Side-chain swaps in a nanobody against mitochondrial elongation factor Ts

The target was mitochondrial elongation factor Ts (tsfm) from Dictyostelium discoideum.

Target sequence: PTELVVQLRKKTQSPVQECKKALQASNNDMDGAIKWLLEKGKATAEKLKSRVSAEGIISVLVDSGSGKAVILEMNSETDFVSRGDIFRNLARDISKATLSNPISGGKLAENGILELDPTQVENIYPIKINITNEDGVAEEMTIKDSIVRIVSKLRENIVIRRASFIQPLNNNNNNSKSYISSYAHDSTSEKKDVGRLGSIVQFEYQGDCNNMNSLKEFANQLAIHIVSNSPSVVTVNDIPSSVLEECKNNNKNPESLYDDMVLYEQSYMYSPDHSVKQYLEILSEKLGIKNLSVKTFRRYAIGETAERV

Starting nanobody, numbered sequentially rather than by an antibody scheme: QLQLVESGGGLVQAGGSMRLSCAASGTFSDYAMGWHRQAPGKQRELVARIFAGSADYDDSVKGRFTISRDNTKNTVYLQMNSLKVEDTAVYYCAAGMYMGWNSGWEYDYWGQGTQVTVSS

The two are predicted to dock like this:
Amino acid sequence: PTELVVQLRKKTQSPVQECKKALQASNNDMDGAIKWLLEKGKATAEKLKSRVSAEGIISVLVDSGSGKAVILEMNSETDFVSRGDIFRNLARDISKATLSNPISGGKLAENGILELDPTQVENIYPIKINITNEDGVAEEMTIKDSIVRIVSKLRENIVIRRASFIQPLNNNNNNSKSYISSYAHDSTSEKKDVGRLGSIVQFEYQGDCNNMNSLKEFANQLAIHIVSNSPSVVTVNDIPSSVLEECKNNNKNPESLYDDMVLYEQSYMYSPDHSVKQYLEILSEKLGIKNLSVKTFRRYAIGETAERV
Amino acid sequence: QLQLVESGGGLVQAGGSMRLSCAASGTFSDYAMGWHRQAPGKQRELVARIFAGSADYDDSVKGRFTISRDNTKNTVYLQMNSLKVEDTAVYYCAAGMYMGWNSGWEYDYWGQGTQVTVSS
């Protein structure tokens, strides 16, 4: 009956036609129909897993209160789906769930950022999602189950490609303060939290900042600079030895790498007469703080890891 | 059963603008929605379609037409700007399941249509 379809749809957020099929298959038993829809969604997601998913978005999220941030790449089969609100809201909700729950595991990279295994992200519980993008009741589930539900609705495979997580600073020895900024480039989004390019940046300093609004503005601008200029390391000393060895083996001067790879050596986008390093020193003095520095950052772009899939 | 009712059509001069509305009789948030048009003596053709917050347009209307939806009002809109005489047609609202980009779009429900006439 129509009333049962409405109830089932509100409870499961499944397409109307699937709700009708579930009730018919379950002889109008609500609990049976819910189970039928869950198993159908699992079967659909399994059939779609083999499809190539090279389109997508980057999601960035900072939790200033806890000093945490995440950057995440989520892929779809087509840009049609990845431009849509249901896909993008799932990525936002996954990022939120990742920040809100304990992280066990991950591979520690230099400067303390964690590289998360997509399977570890998928096992996080809970994520709250609203599948219909309406003012309905959000449901709690694992991230894996949320992806299954959305895949069954969108009829395209969805994968978490990669994620990186910034941990709170360990302040035991330095009395250091932290600030984290982020940026996602998307010409159609005012939130700047999802896009085809993104960055997260962790700053460290000592002392009491005399103008936090200026520090926040600079931090946001540096996140944009990182997206635009594609550095891979903070300082010259952070260049991996394997990269330096390859440069020497090709009889190239290592200094040829600086403008392309090294954040501190790049001309600062918002003050081009200064390197990023020089501008940090100027701003540190202006704000009355000491040793304003970039502790770590990550930059993601859709497609930059395509050859590894 | 979902019922679709178009409105907003009429007469407009070339270069003008018009907004069509399509009201749905019930919850439509799961449906892929589309606008199609049929000019006299021609077959019905896709104009614009929207699903999950993503839109797609026929090349003949890109940059001039915008499809949007308001799920709280169960309504889909077609904003038509820079109208041309060749845009004259009956415009139909359609709803159906999105079956994947390469599997095509199926429309189970159609409105009765609204006439748009663009005069020179």

All structures and outcomes here were computed, and none was tested at the bench.

Trial 1 made the swaps D30R/A55E, and the predicted consequence for complex formation was a large loss. In the starting design, the first parent, D30 of CDR1 lay against target P15 and formed a salt bridge with R9, while the backbone of A55 in CDR2 hydrogen-bonded to target R83. The variant had no reliable pose. An arginine facing R9 could be repelled, but the two swaps were not separated.

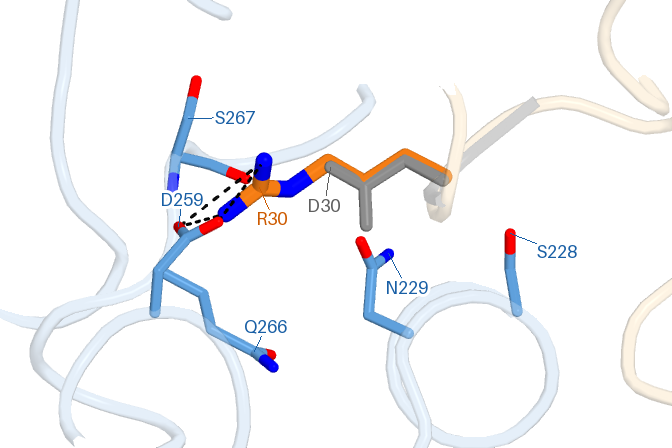
D30R with the parent overlaid on the new pose, showing the old side chain in gray, the new in orange, and target S228, N229, D259, Q266 and S267 in blue. In every panel, a dashed line is a polar contact in that particular model; a bond that most other predictions lack is treated as absent in the text.

In trial 2, variant A55K/Y98F had far lower predicted affinity than the parent. It put a long, positive side chain where the binder backbone met target R83, and removed the hydroxyl from Y98, a CDR3 residue resting on target F80. The complex could not be modelled with confidence, and either swap may have been responsible.

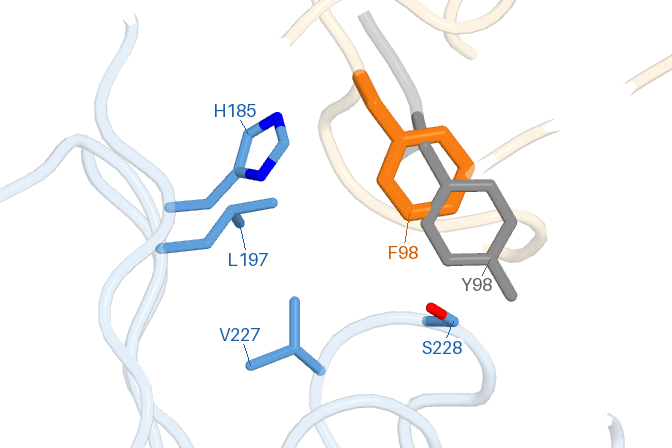
Y98F with the parent overlaid on the new pose, beside target H185, L197, V227 and S228.

Trial 3, D30K/Y31V in CDR1, yielded a binder expected to grip far less firmly, and its placement was uncertain. Binder Y31 had made no consistent target contact, though it may have supported the loop. As in trial 1, a positive residue replaced the acidic partner of target R9, a plausible but unisolated cause.

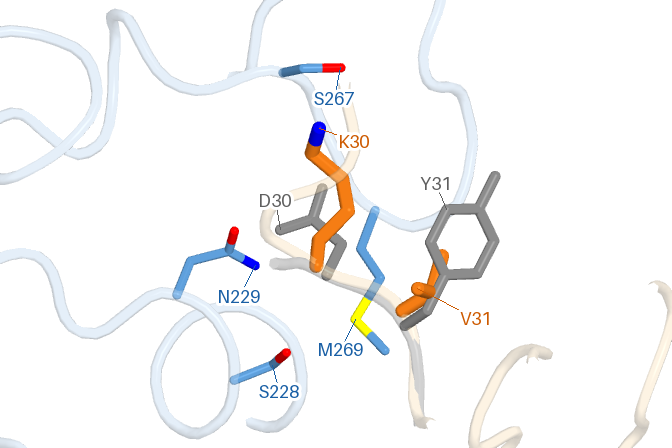
D30K/Y31V with the parent overlaid on the new pose, beside target S228, N229, S267 and M269.

In trial 4, the effect of A55T/M97E on predicted binding was favorable, and this variant became the parent. Binder T55 kept the backbone hydrogen bond to target R83. In CDR3, M97 had leaned on target P15, whereas E97 only brushed Q17 and R155. Elsewhere, binder F51 gained contact with target K153, and binder S54 bonded to the backbone of target G84. Glutamate may suit the positive R155, but neither swap can take the credit alone.

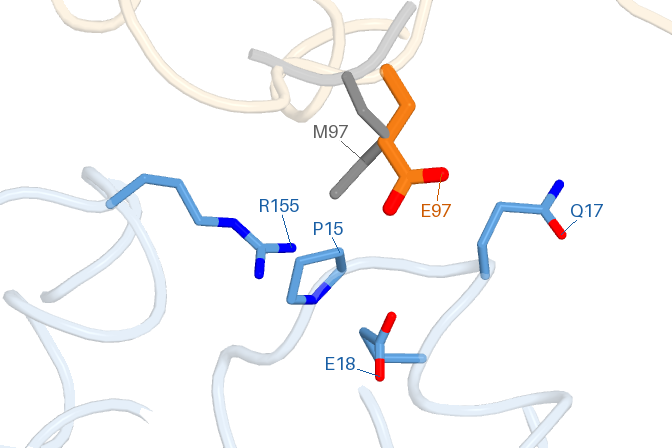
M97E with target P15, Q17, E18 and R155.

Trial 5 placed M99R within CDR3, which was predicted to strongly disfavor binding. Binder M99 had only grazed target R155, and the variant gave no dependable pose. Repulsion between arginines is conceivable, but so faint a contact does not explain so large a loss.

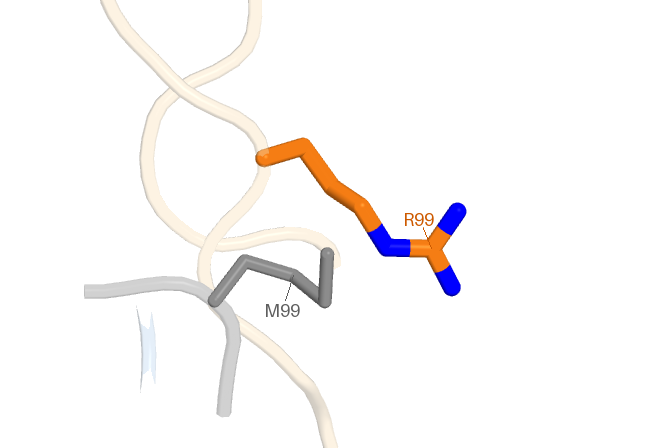
M99R with the parent overlaid on the new pose and no target residue near enough to draw.

Trial 6 made the CDR2 swap F51H, and the computed consequence for complex formation was a large loss. In this parent, F51 sat against target K153 and L154. Histidine is smaller and more polar, so it probably suited the leucine and the lysine's hydrocarbon stem less well, although there was no trustworthy pose to confirm this.

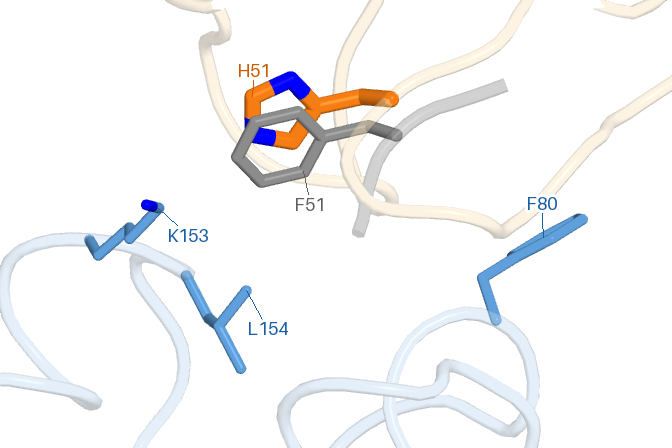
F51H with target F80, K153 and L154.

In trial 7, variant D30Y showed far lower predicted affinity than the parent. Here binder D30 had touched target P15, hydrogen-bonded to the backbone of V16 and formed a salt bridge with K153. Tyrosine, bulky and uncharged, left the pose unresolved. This swap isolated position 30 and, in line with trials 1 and 3, suggested that a small acidic residue fits among these basic target side chains.

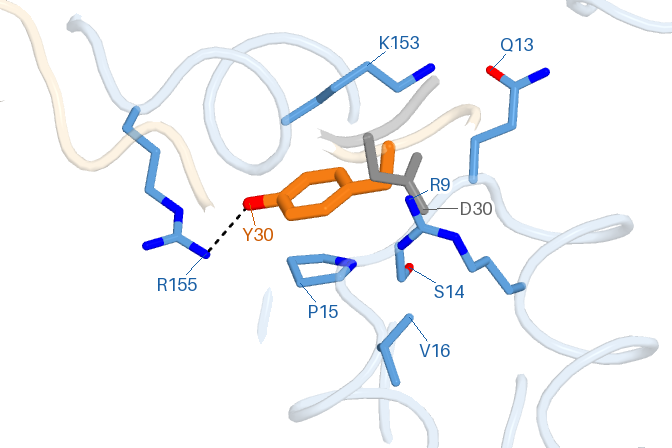
D30Y with target residues including R9, P15, V16 and K153.

Trial 8, F51Y, yielded a binder predicted to grip far more firmly, and it became the parent. The ring exchanged its contacts with target K153 and L154 for F80 and I86. Binder S54 gave up its bond to the target G84 backbone and instead lay against R83 and hydrogen-bonded to it. Tyrosine keeps the six-membered ring that histidine lacks, and its hydroxyl may have encouraged a better seating of CDR2, though no hydrogen bond from it to the target was seen.

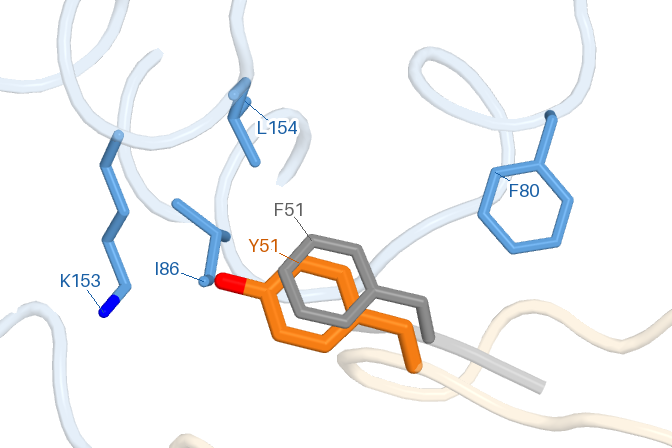
F51Y with target F80, I86, K153 and L154.

In trial 9, the effect of E97R/W101G on modelled binding was about neutral, so the parent stayed. These CDR3 swaps removed the contacts of E97 with target P15 and of W101 with target T78 and F80. R97 found no steady partner, but the G101 backbone bonded to target E156. Binder Y51 and A52 gained bonds to the target backbone at K153 and I86, respectively, while Y51 left I86 and binder S54 left target R83. The gains may have offset the losses.

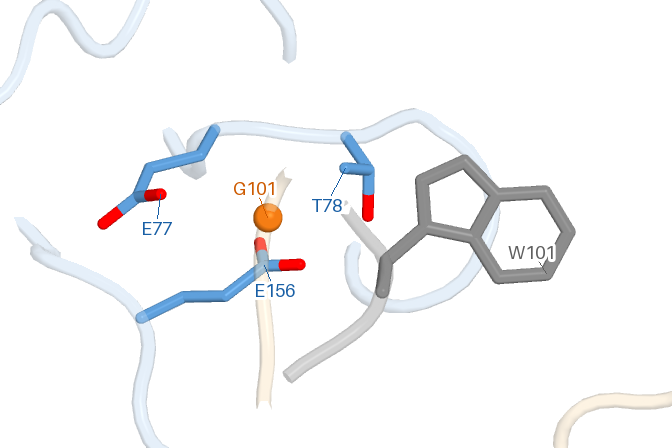
W101G with the parent overlaid on the new pose, beside target E77, T78 and E156.

Trial 10 placed Y51G within CDR2, which strongly disfavored predicted binding and left no credible pose. Glycine removed the ring that had covered target F80 and I86, and may also have loosened the loop. Together with the histidine result, this pointed to a need for a large, mostly nonpolar ring.

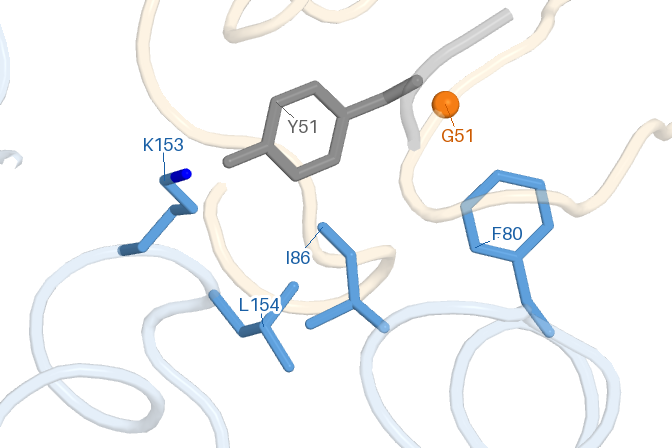
Y51G with target F80, I86, K153 and L154.

Trial 11 combined A52S/W101Y, and the predicted consequence for complex formation was a gain, making this the parent. In CDR2, A52 had touched target I86 and shared a backbone-to-backbone hydrogen bond with D85. Serine kept both and added bonds to the backbone of D85 and I86, as a small hydroxyl side chain can do at close quarters. Binder Y101 retained tryptophan's contacts with target T78 and F80. The new bonds offer an explanation, but serine was not tested alone.

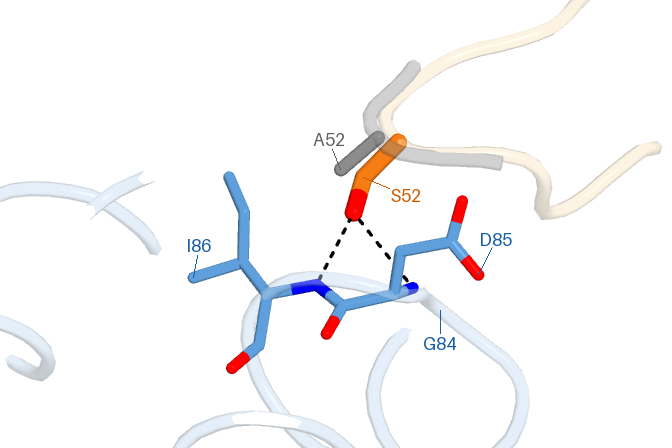
A52S with target G84, D85 and I86.

In trial 12, variant M99S had far lower computed affinity than the parent and could not be placed reliably. Again, binder M99 had scarcely reached target R155. Because small, neutral serine fared as poorly as arginine, charge repulsion cannot account for both. Methionine may help shape CDR3, but the target contacts leave this unexplained.

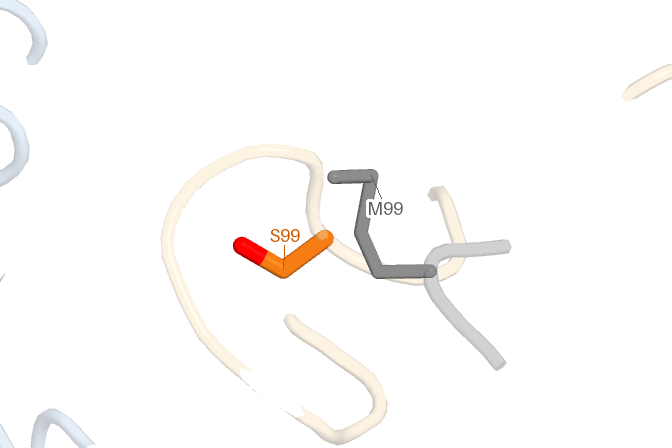
M99S with the parent overlaid on the new pose and no target residue near enough to draw.

Trial 13, S52A/Y101I, yielded a binder expected to hold the target far less firmly. Alanine forfeited serine's extra hydrogen bonds, and I101 reached target T78 but not F80. Binder Y51 and S54 lost hold of target I86 and R83, respectively, and new CDR1 contacts with target R9 and Q13 evidently did not compensate. Since trial 9 had tolerated glycine at 101, the missing ring may not be the whole explanation.

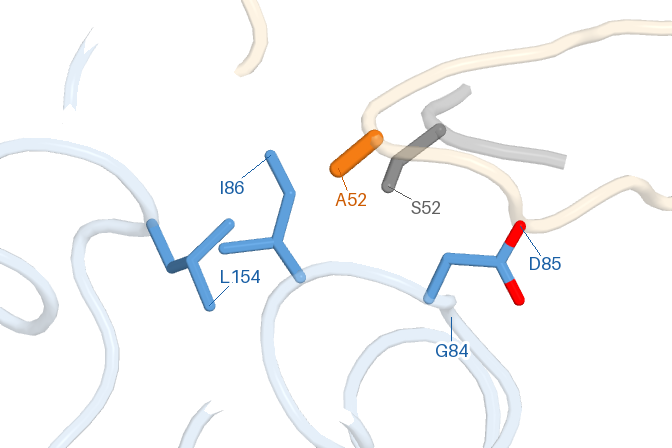
S52A with target G84, D85, I86 and L154.

In trial 14, the effect of S52A/Y98G on predicted binding was highly detrimental. Serine's bonds vanished again, and where binder Y98 had pressed against target F80 and L154, glycine merely skimmed K153, L154 and R155. The binder shifted, gaining CDR1 contacts but parting its Y101 from target F80 and its Y51 from target I86. Y98 may brace the neighboring rings, although its share of the loss was not isolated.

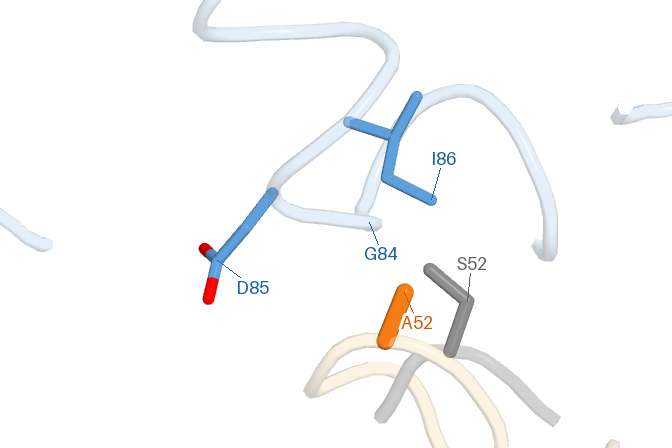
S52A with target G84, D85 and I86.

Trial 15 placed S52Y/E97W within the binding loops, which was predicted to strongly disfavor binding. Binder Y52 kept the backbone bond to target D85 and contacted I86, N133 and K153, but lacked serine's additional bonds. Binder position 97 moved from target P15 to R9, K10 and Q13. The pose changed, separating binder Y51 from target I86 and binder S54 from target R83. The added bulk may have displaced better contacts than it created.

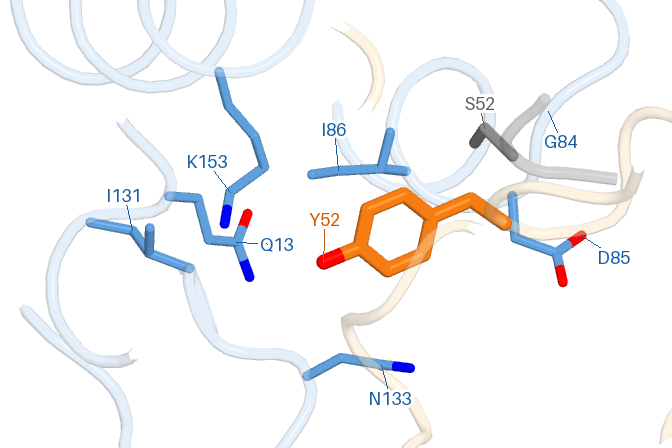
S52Y with target residues including D85, I86, N133 and K153.

The best design overall came from trial 11. It carried F51Y/A52S/A55T/M97E/W101Y and was predicted to bind far better than the start, with a confidently modelled interface.

Final sequence: QLQLVESGGGLVQAGGSMRLSCAASGTFSDYAMGWHRQAPGKQRELVARIYSGSTDYDDSVKGRFTISRDNTKNTVYLQMNSLKVEDTAVYYCAAGEYMGYNSGWEYDYWGQGTQVTVSS

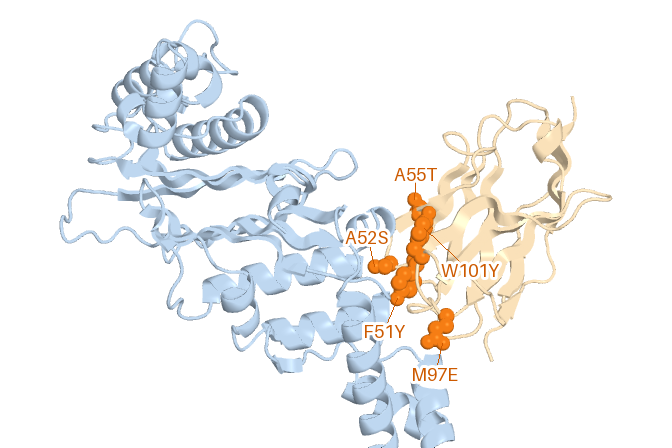
The whole final complex, with the target in pale blue, the binder in pale orange and the side chains that differ from the start as orange spheres.

Overall, the predictions favored a binder that surrounds target F80 with aromatic side chains, here Y51, Y98, Y101 and W105. The evidence was clearest at position 51, where tyrosine also reached target I86 and far outperformed phenylalanine. Along target R83 to I86, they favored small polar CDR2 residues, with S52 and S54 offering hydroxyls and S52 and T55 bonding through their backbones. In CDR1, they favored an acidic D30 opposite target R9, while binder S29 bonded to target E134.

The predictions argued against a positive or bulky residue at binder position 30, histidine or glycine at 51, and arginine or serine in place of M99, despite its marginal contact. Paired swaps also cautioned, less conclusively, against enlarging position 52 or removing the ring at 98. New contacts elsewhere brought no predicted improvement when they cost the binder its hold on target F80, R83 or I86.